# Nanobody replacements against an SCP domain-containing protein

The nanobody covered a mixed surface of helices, strand and loops on its target, an SCP domain-containing protein from the Terrabacteria group. Its CDR2 lay against a helix and the preceding loop, while CDR3 ran along a strand and reached a polar patch beyond it.

Target sequence: MVKLVNAERSKAGCSPLTVNAKLTKAAQDHSQDMADHKNMSHTGSDGSSPGDRITKAGYSWSAYGENVAYGYNSPESVMQGWMTSPGHKRNILDCSFKEIGVGHAQPGDYWTQDFGAAQ

Starting nanobody: QVQLVESGGALVQPGGSLRLSCAASGRSISDDAVRWYRQAPGKEREWVAYISVGARLILYEDSVKGRFTISRDDARNTVYLQMNSLKPEDTAVYYCAAGVLIESAHRLYWGQGTQVTVSS

Folding the sequences together gives this model.
Amino acid sequence: MVKLVNAERSKAGCSPLTVNAKLTKAAQDHSQDMADHKNMSHTGSDGSSPGDRITKAGYSWSAYGENVAYGYNSPESVMQGWMTSPGHKRNILDCSFKEIGVGHAQPGDYWTQDFGAAQ
Amino acid sequence: QVQLVESGGALVQPGGSLRLSCAASGRSISDDAVRWYRQAPGKEREWVAYISVGARLILYEDSVKGRFTISRDDARNTVYLQMNSLKPEDTAVYYCAAGVLIESAHRLYWGQGTQVTVSS
Repeated sequence: MVKLVNAERSKAGCSPLTVNAKLTKAAQDHSQDMADHKNMSHTGSDGSSPGDRITKAGYSWSAYGENVAYGYNSPESVMQGWMTSPGHKRNILDCSFKEIGVGHAQPGDYWTQDFGAAQ
Repeated sequence: QVQLVESGGALVQPGGSLRLSCAASGRSISDDAVRWYRQAPGKEREWVAYISVGARLILYEDSVKGRFTISRDDARNTVYLQMNSLKPEDTAVYYCAAGVLIESAHRLYWGQGTQVTVSS
């Protein structure tokens, strides 16, 4: 996943993203929440926003973005789906982000990308 | 275009109380999560408190837990920080910041700050 993201960012002239453990925890927990409830949404089952989740995980952000998807059985397929979606593509290609966390959960192949720029 | 204006900063004795206000204009604060930060002289800006949309999640930095209370009044387009049992180490410029959705990403917008001084 992260390698594919950084390949697209390189084409756009952005710096590569580095994996952040706090963003990864937030992304993985949200993927599992979506899988558990069979509900793809930026809003968690507890009413949380992506900003709430990454803040609770301890990530001090000046900017963040989130991409979600379900039903893609490989990193390559979900990346293709996101890169053909203008809003999702904007997050992947936002040069202001420096860090990323990725989540993937079963059943249903629920995916989450949490992008961040630290304070 | 959002603007945030903090108010309520003052000189106060140790053990005293203050209520800070963060008044928003240009958009409804009800759509935004809001944070308070502070910056003491010679120190980095530090996070103090967080309130989500609808007040579903409220978090505090450990040194202020039990003394500070963040709240929101969406009808008045304002977020508050009630500060009790103030200590000299609470002396700082206090800033509010809102996470505003711009296209597909959230970005922090900052107020100008209000000075709080705790001194005997």

All structures and binding outcomes here were computed predictions, and none was measured. Residues are numbered sequentially along each chain, not by an antibody scheme. Each replacement was made in the working design, the highest-ranked sequence up to that point.

## L108H

Leu108 in CDR3 touched target Trp61, Ser62 and Gln119, and its backbone hydrogen-bonded to that of Ser62. Histidine here was predicted to be severely damaging and was not kept. The design could not be placed reliably on the target, perhaps because a polar ring suited the tryptophan surface less well than leucine did.

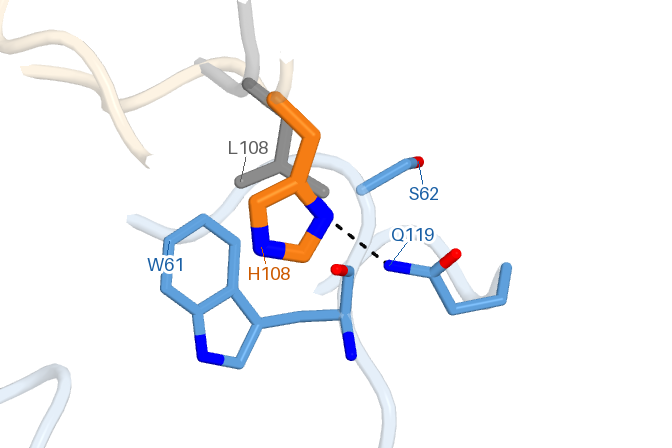
L108H beside target Trp61, Ser62 and Gln119, with the old side chain gray, the new one orange and target residues blue. The close-ups each come from a single predicted structure, whose polar contacts are dashed; the text counts only contacts that most of the models share.

## R56A

Arg56 in CDR2 rested against target Gly47. Trimming it to alanine was predicted to be harmless, but brought no gain, so arginine stayed. Alanine made no consistent contact, suggesting that this touch on the loop contributed little.

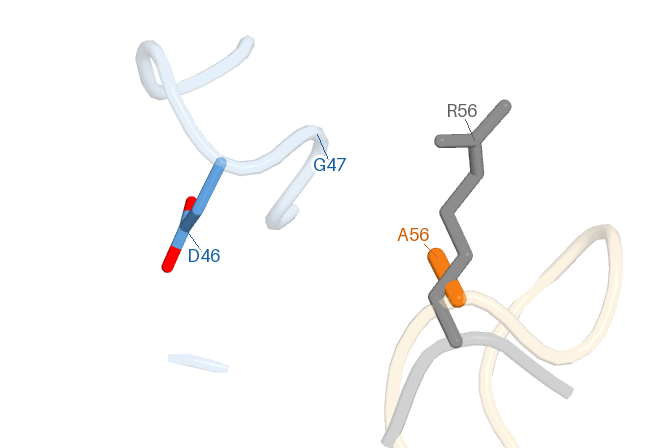
R56A near target Asp46 and Gly47.

## L57F

Leu57 in CDR2 lay against target Asp52 and Lys56. With phenylalanine, the nanobody ranked higher and became the working design. The ring kept Asp52, left Lys56 and reached target Asp46, Gly47 and Ser48, while binder His106 gained contact with target Trp61. A broad, flat side chain probably covered the loop better.

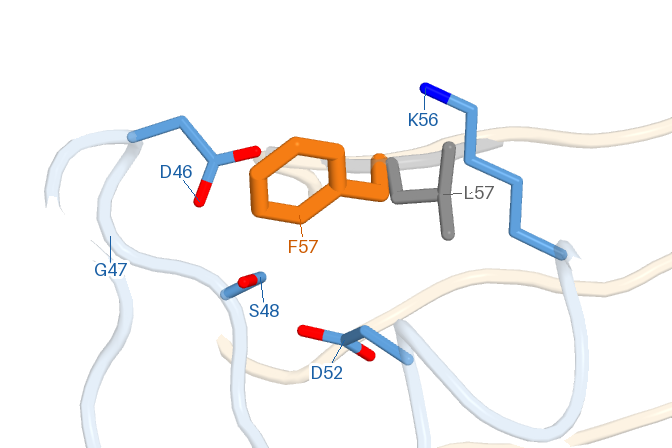
L57F among target Asp46, Gly47, Ser48, Asp52 and Lys56.

## F57V

Binder Phe57, which spanned target Asp46, Gly47, Ser48 and Asp52, was changed to valine. This was predicted to weaken binding greatly, and phenylalanine remained. No dependable binding arrangement emerged; valine was probably too short to bridge helix and loop.

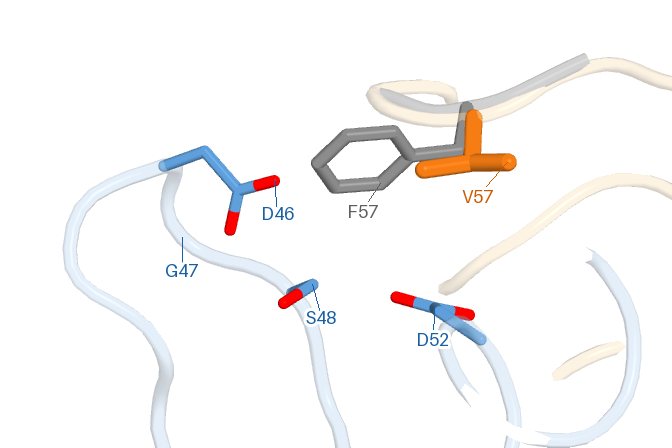
F57V with target Asp46, Gly47, Ser48 and Asp52.

## R107K

Arg107 in CDR3 formed a salt bridge with target Asp94 and a hydrogen bond with Ser96. The lysine design ranked lower and was set aside. Both interactions persisted, and binder Tyr50 gained a hydrogen bond to the backbone of target Asp52, so the contacts did not explain the drop.

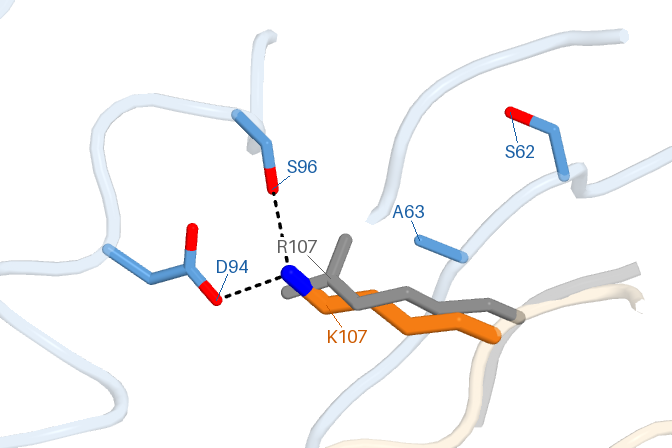
R107K beside target Ser62, Ala63, Asp94 and Ser96.

## Y50V

Tyr50 in CDR2 sat against Asp52 and Thr55 on the target helix and hydrogen-bonded to Asp52. Valine was predicted to destabilize the complex severely, so tyrosine stayed. The nanobody's placement became uncertain, plausibly because valine offered neither the ring's reach nor its hydroxyl.

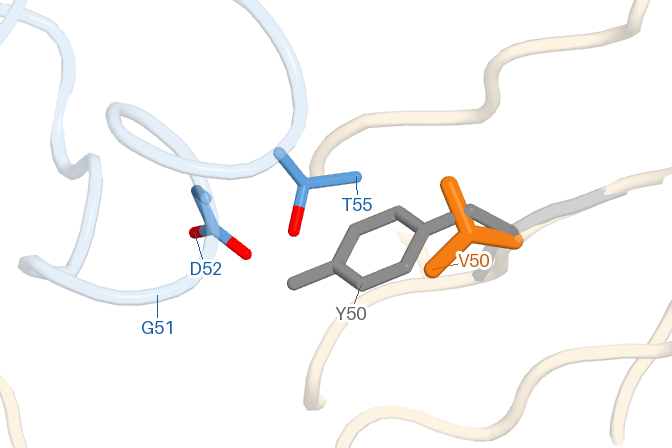
Y50V, overlaid on the earlier design's pose, with target Gly51, Asp52 and Thr55.

## F57Y

This replacement added a hydroxyl to binder Phe57, whose ring met target Asp46, Gly47, Ser48 and Asp52. It was predicted to be harmful and was dropped. The complex could not be modelled with confidence. The hydroxyl may have crowded the loop or lost water without finding a partner.

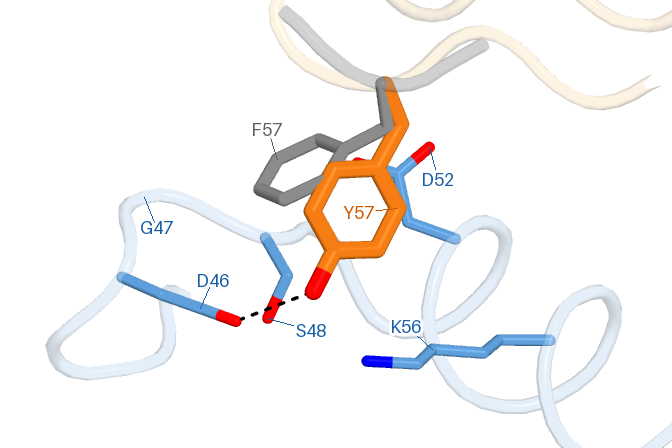
F57Y among target Asp46, Gly47, Ser48, Asp52 and Lys56.

## R107S

Serine replaced binder Arg107, the partner of target Asp94 and Ser96. The design ranked far lower, leaving arginine in place. It had no reliable position on the target, and serine was probably too short to reach that polar pair.

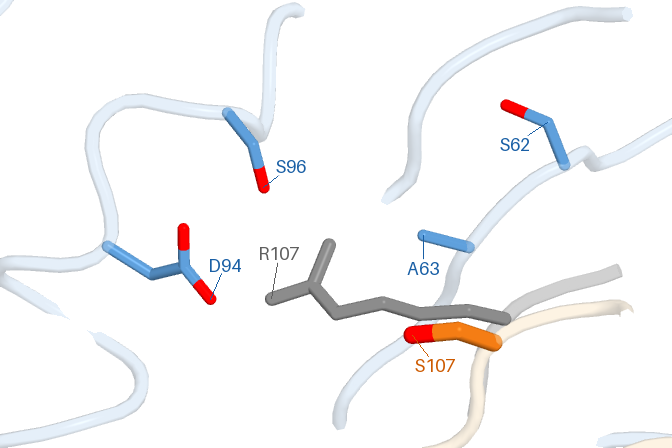
R107S near target Ser62, Ala63, Asp94 and Ser96.

## A105D

Ala105 in CDR3 touched target Phe97. Aspartate was predicted to be highly damaging and was not adopted. No trustworthy contacts could be assigned, but a carboxylate would likely have been unwelcome beside an aromatic ring and near the target's acidic Asp94.

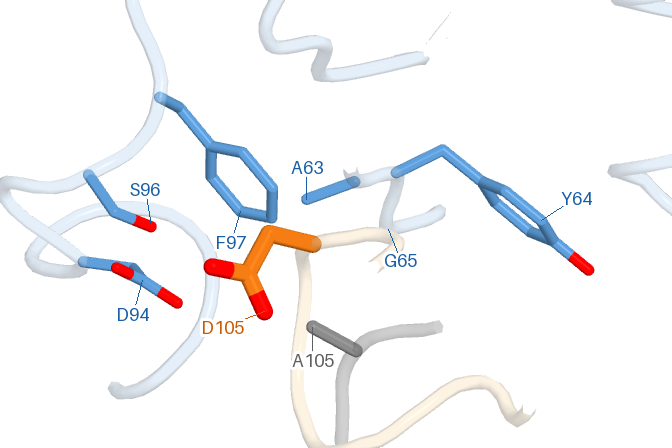
A105D, overlaid on the earlier design's pose, with target Ala63, Tyr64, Gly65, Asp94, Ser96 and Phe97.

## R107Y

Binder Arg107, still bonded to target Asp94 and Ser96, was exchanged for tyrosine. The replacement was predicted to be tolerated, although without a gain it was not carried forward. Tyrosine hydrogen-bonded to Asp94 and leaned on target Ala63, which may have offset the lost salt bridge. Given the lysine result, positive charge appeared neither necessary nor sufficient here.

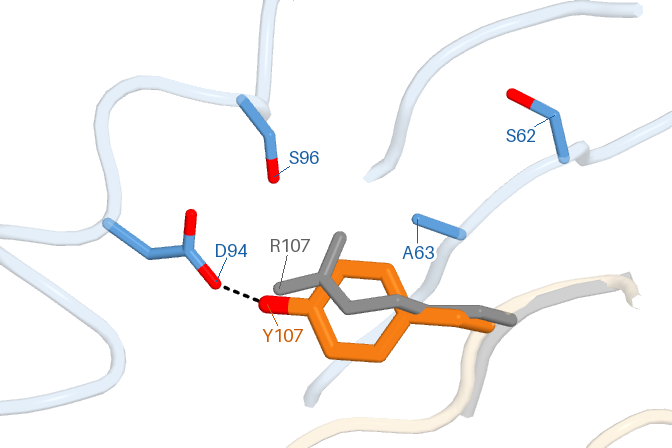
R107Y with target Ser62, Ala63, Asp94 and Ser96.

## Y50N

Asparagine took the place of binder Tyr50, which contacted target Asp52 and Thr55. Predicted binding weakened sharply, and tyrosine was retained. As with valine, the bound arrangement was uncertain. Since smaller polar and nonpolar residues both fared poorly, the position probably depended on tyrosine's size and reach.

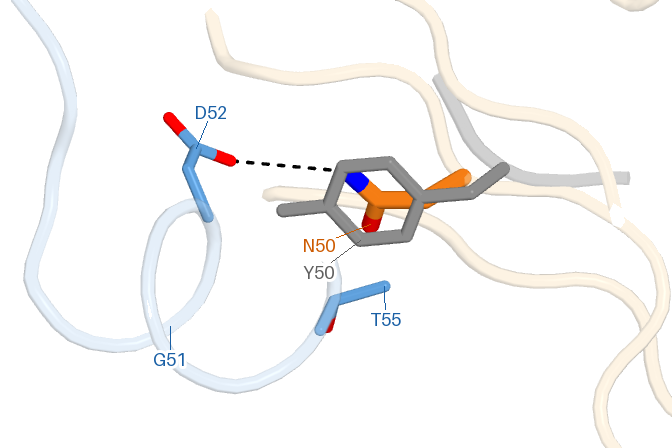
Y50N beside target Gly51, Asp52 and Thr55.

## L59H

In the working design, Leu59 of CDR2 touched target Thr55 and Lys56. Histidine ranked lower and was discarded. Its contacts could not be established, but leucine may have better matched the threonine methyl group and the hydrocarbon stretch of the lysine.

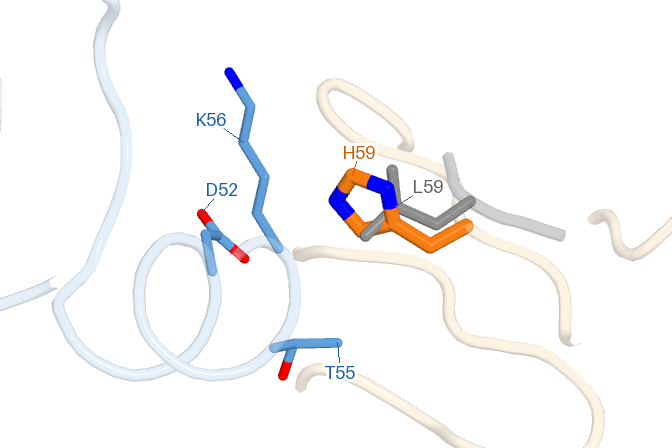
L59H near target Asp52, Thr55 and Lys56.

## R35I

Arg35 in CDR1 lay against target Trp61 and hydrogen-bonded to its backbone. Isoleucine was predicted to stabilize the complex greatly, and it joined Phe57 in the working design.

Ile35 kept the Trp61 contact without the hydrogen bond. Elsewhere, binder Tyr50 gained a hydrogen bond to the backbone of target Asp52, while binder Ala105 and His106 lost touch with target Phe97 and Trp61, respectively. A compact hydrophobic residue probably avoided the cost of partly burying a charge. The extra Tyr50 bond was a less convincing explanation, having also appeared with R107K.

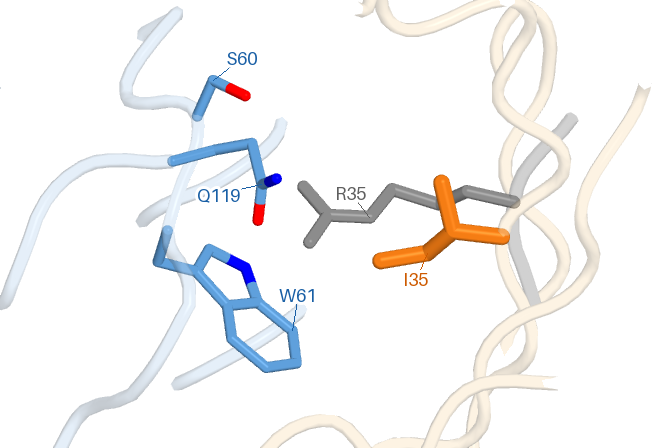
R35I beside target Ser60, Trp61 and Gln119.

## L108H with Ile35 and Phe57

Binder Leu108 now touched target Trp61 and Ser62 and kept its backbone bond to Ser62. Histidine was again predicted to be very harmful, so leucine stayed. Once more no convincing complex formed in the model, suggesting that the preference for leucine held in both backgrounds.

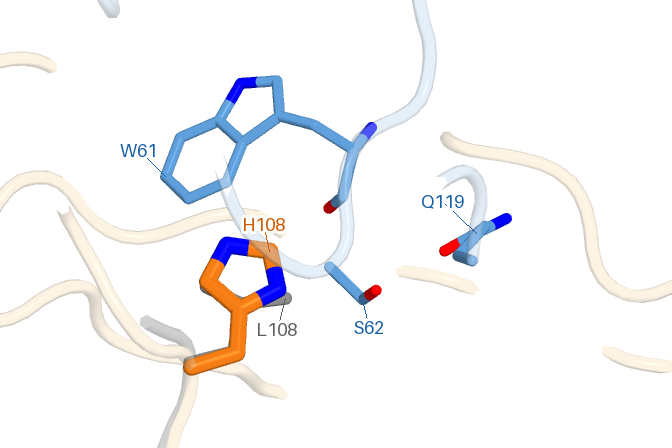
L108H with target Trp61, Ser62 and Gln119.

## G54R

Gly54 in CDR2 had no persistent contact with the target. An arginine here left the ranking essentially unchanged, and glycine was kept. The long side chain found no steady partner either, probably because it lay outside the interface.

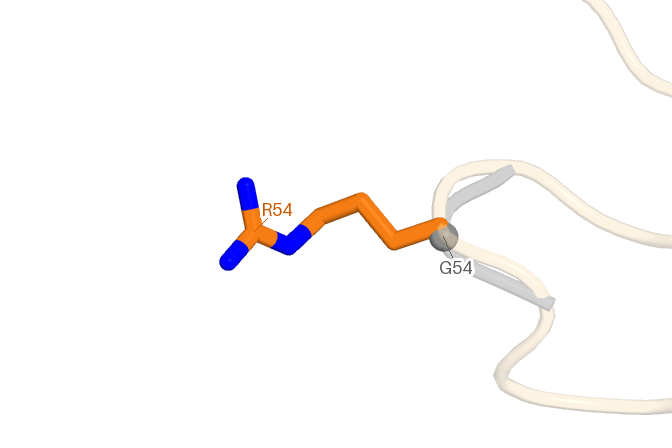
G54R, with no target residue close enough to be drawn.

## L101K

Leu101 in CDR3 made no lasting contact with the target. Lysine was predicted to be advantageous and entered the working design. It did not engage the target either, so contacts left the gain unexplained. A charged residue may simply have suited a water-facing part of the loop.

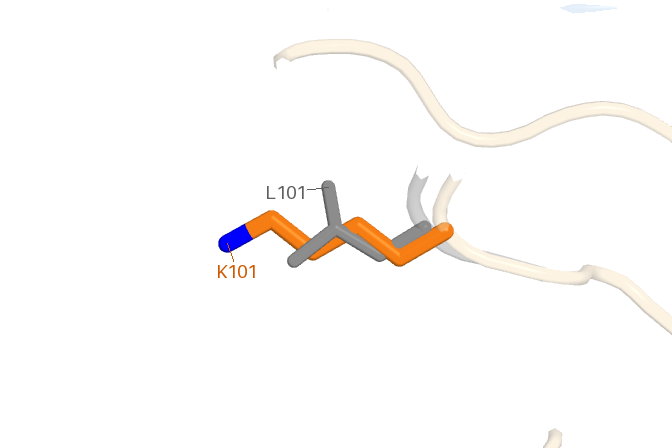
L101K, with no target residue near enough to show.

## The design with R35I, L57F and L101K

The best design overall carried these three replacements. It ranked far higher than the starting nanobody, and its interface was predicted with confidence.

Final nanobody: QVQLVESGGALVQPGGSLRLSCAASGRSISDDAVIWYRQAPGKEREWVAYISVGARFILYEDSVKGRFTISRDDARNTVYLQMNSLKPEDTAVYYCAAGVKIESAHRLYWGQGTQVTVSS

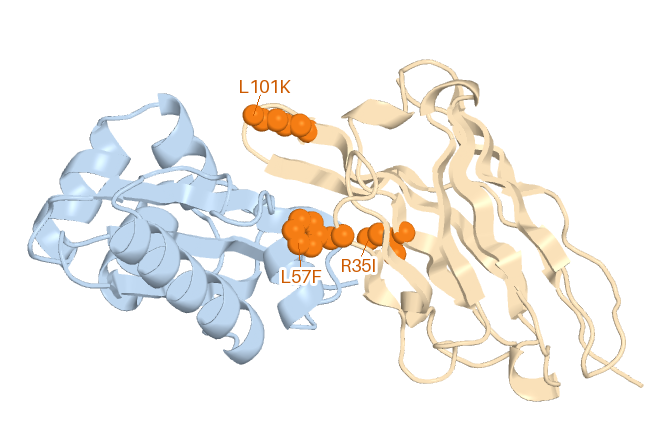
The whole final complex, with the target pale blue, the binder pale orange and the side chains from R35I, L57F and L101K as orange spheres.

## What the predictions favored

Around target Trp61, the predictions favored aliphatic side chains, namely binder Ile35 and Leu108. The backbones of binder Leu108 and His106 paired with target Ser62 and Tyr64 along the strand. On the helix and neighboring loop, the preferred binder residues were Tyr50 for its ring and hydrogen bonds, Phe57 for its flat nonpolar face, and the hydrophobic Leu59.

Target Asp94 was best served by a large hydrogen-bond donor at binder position 107, either arginine or tyrosine. Binder Glu103 and Ser104 bonded to target Arg90 and Asn91, respectively, but were never varied. Binder positions 54 and 56 tolerated the replacements tried, and lysine was preferred to leucine at 101 without steady target contact.

The predictions argued against shrinking binder positions 50, 57 or 107, and against histidine at 59 or 108 and aspartate at 105. Even the conservative F57Y and R107K ranked lower, so chemical similarity alone was a poor guide on this surface.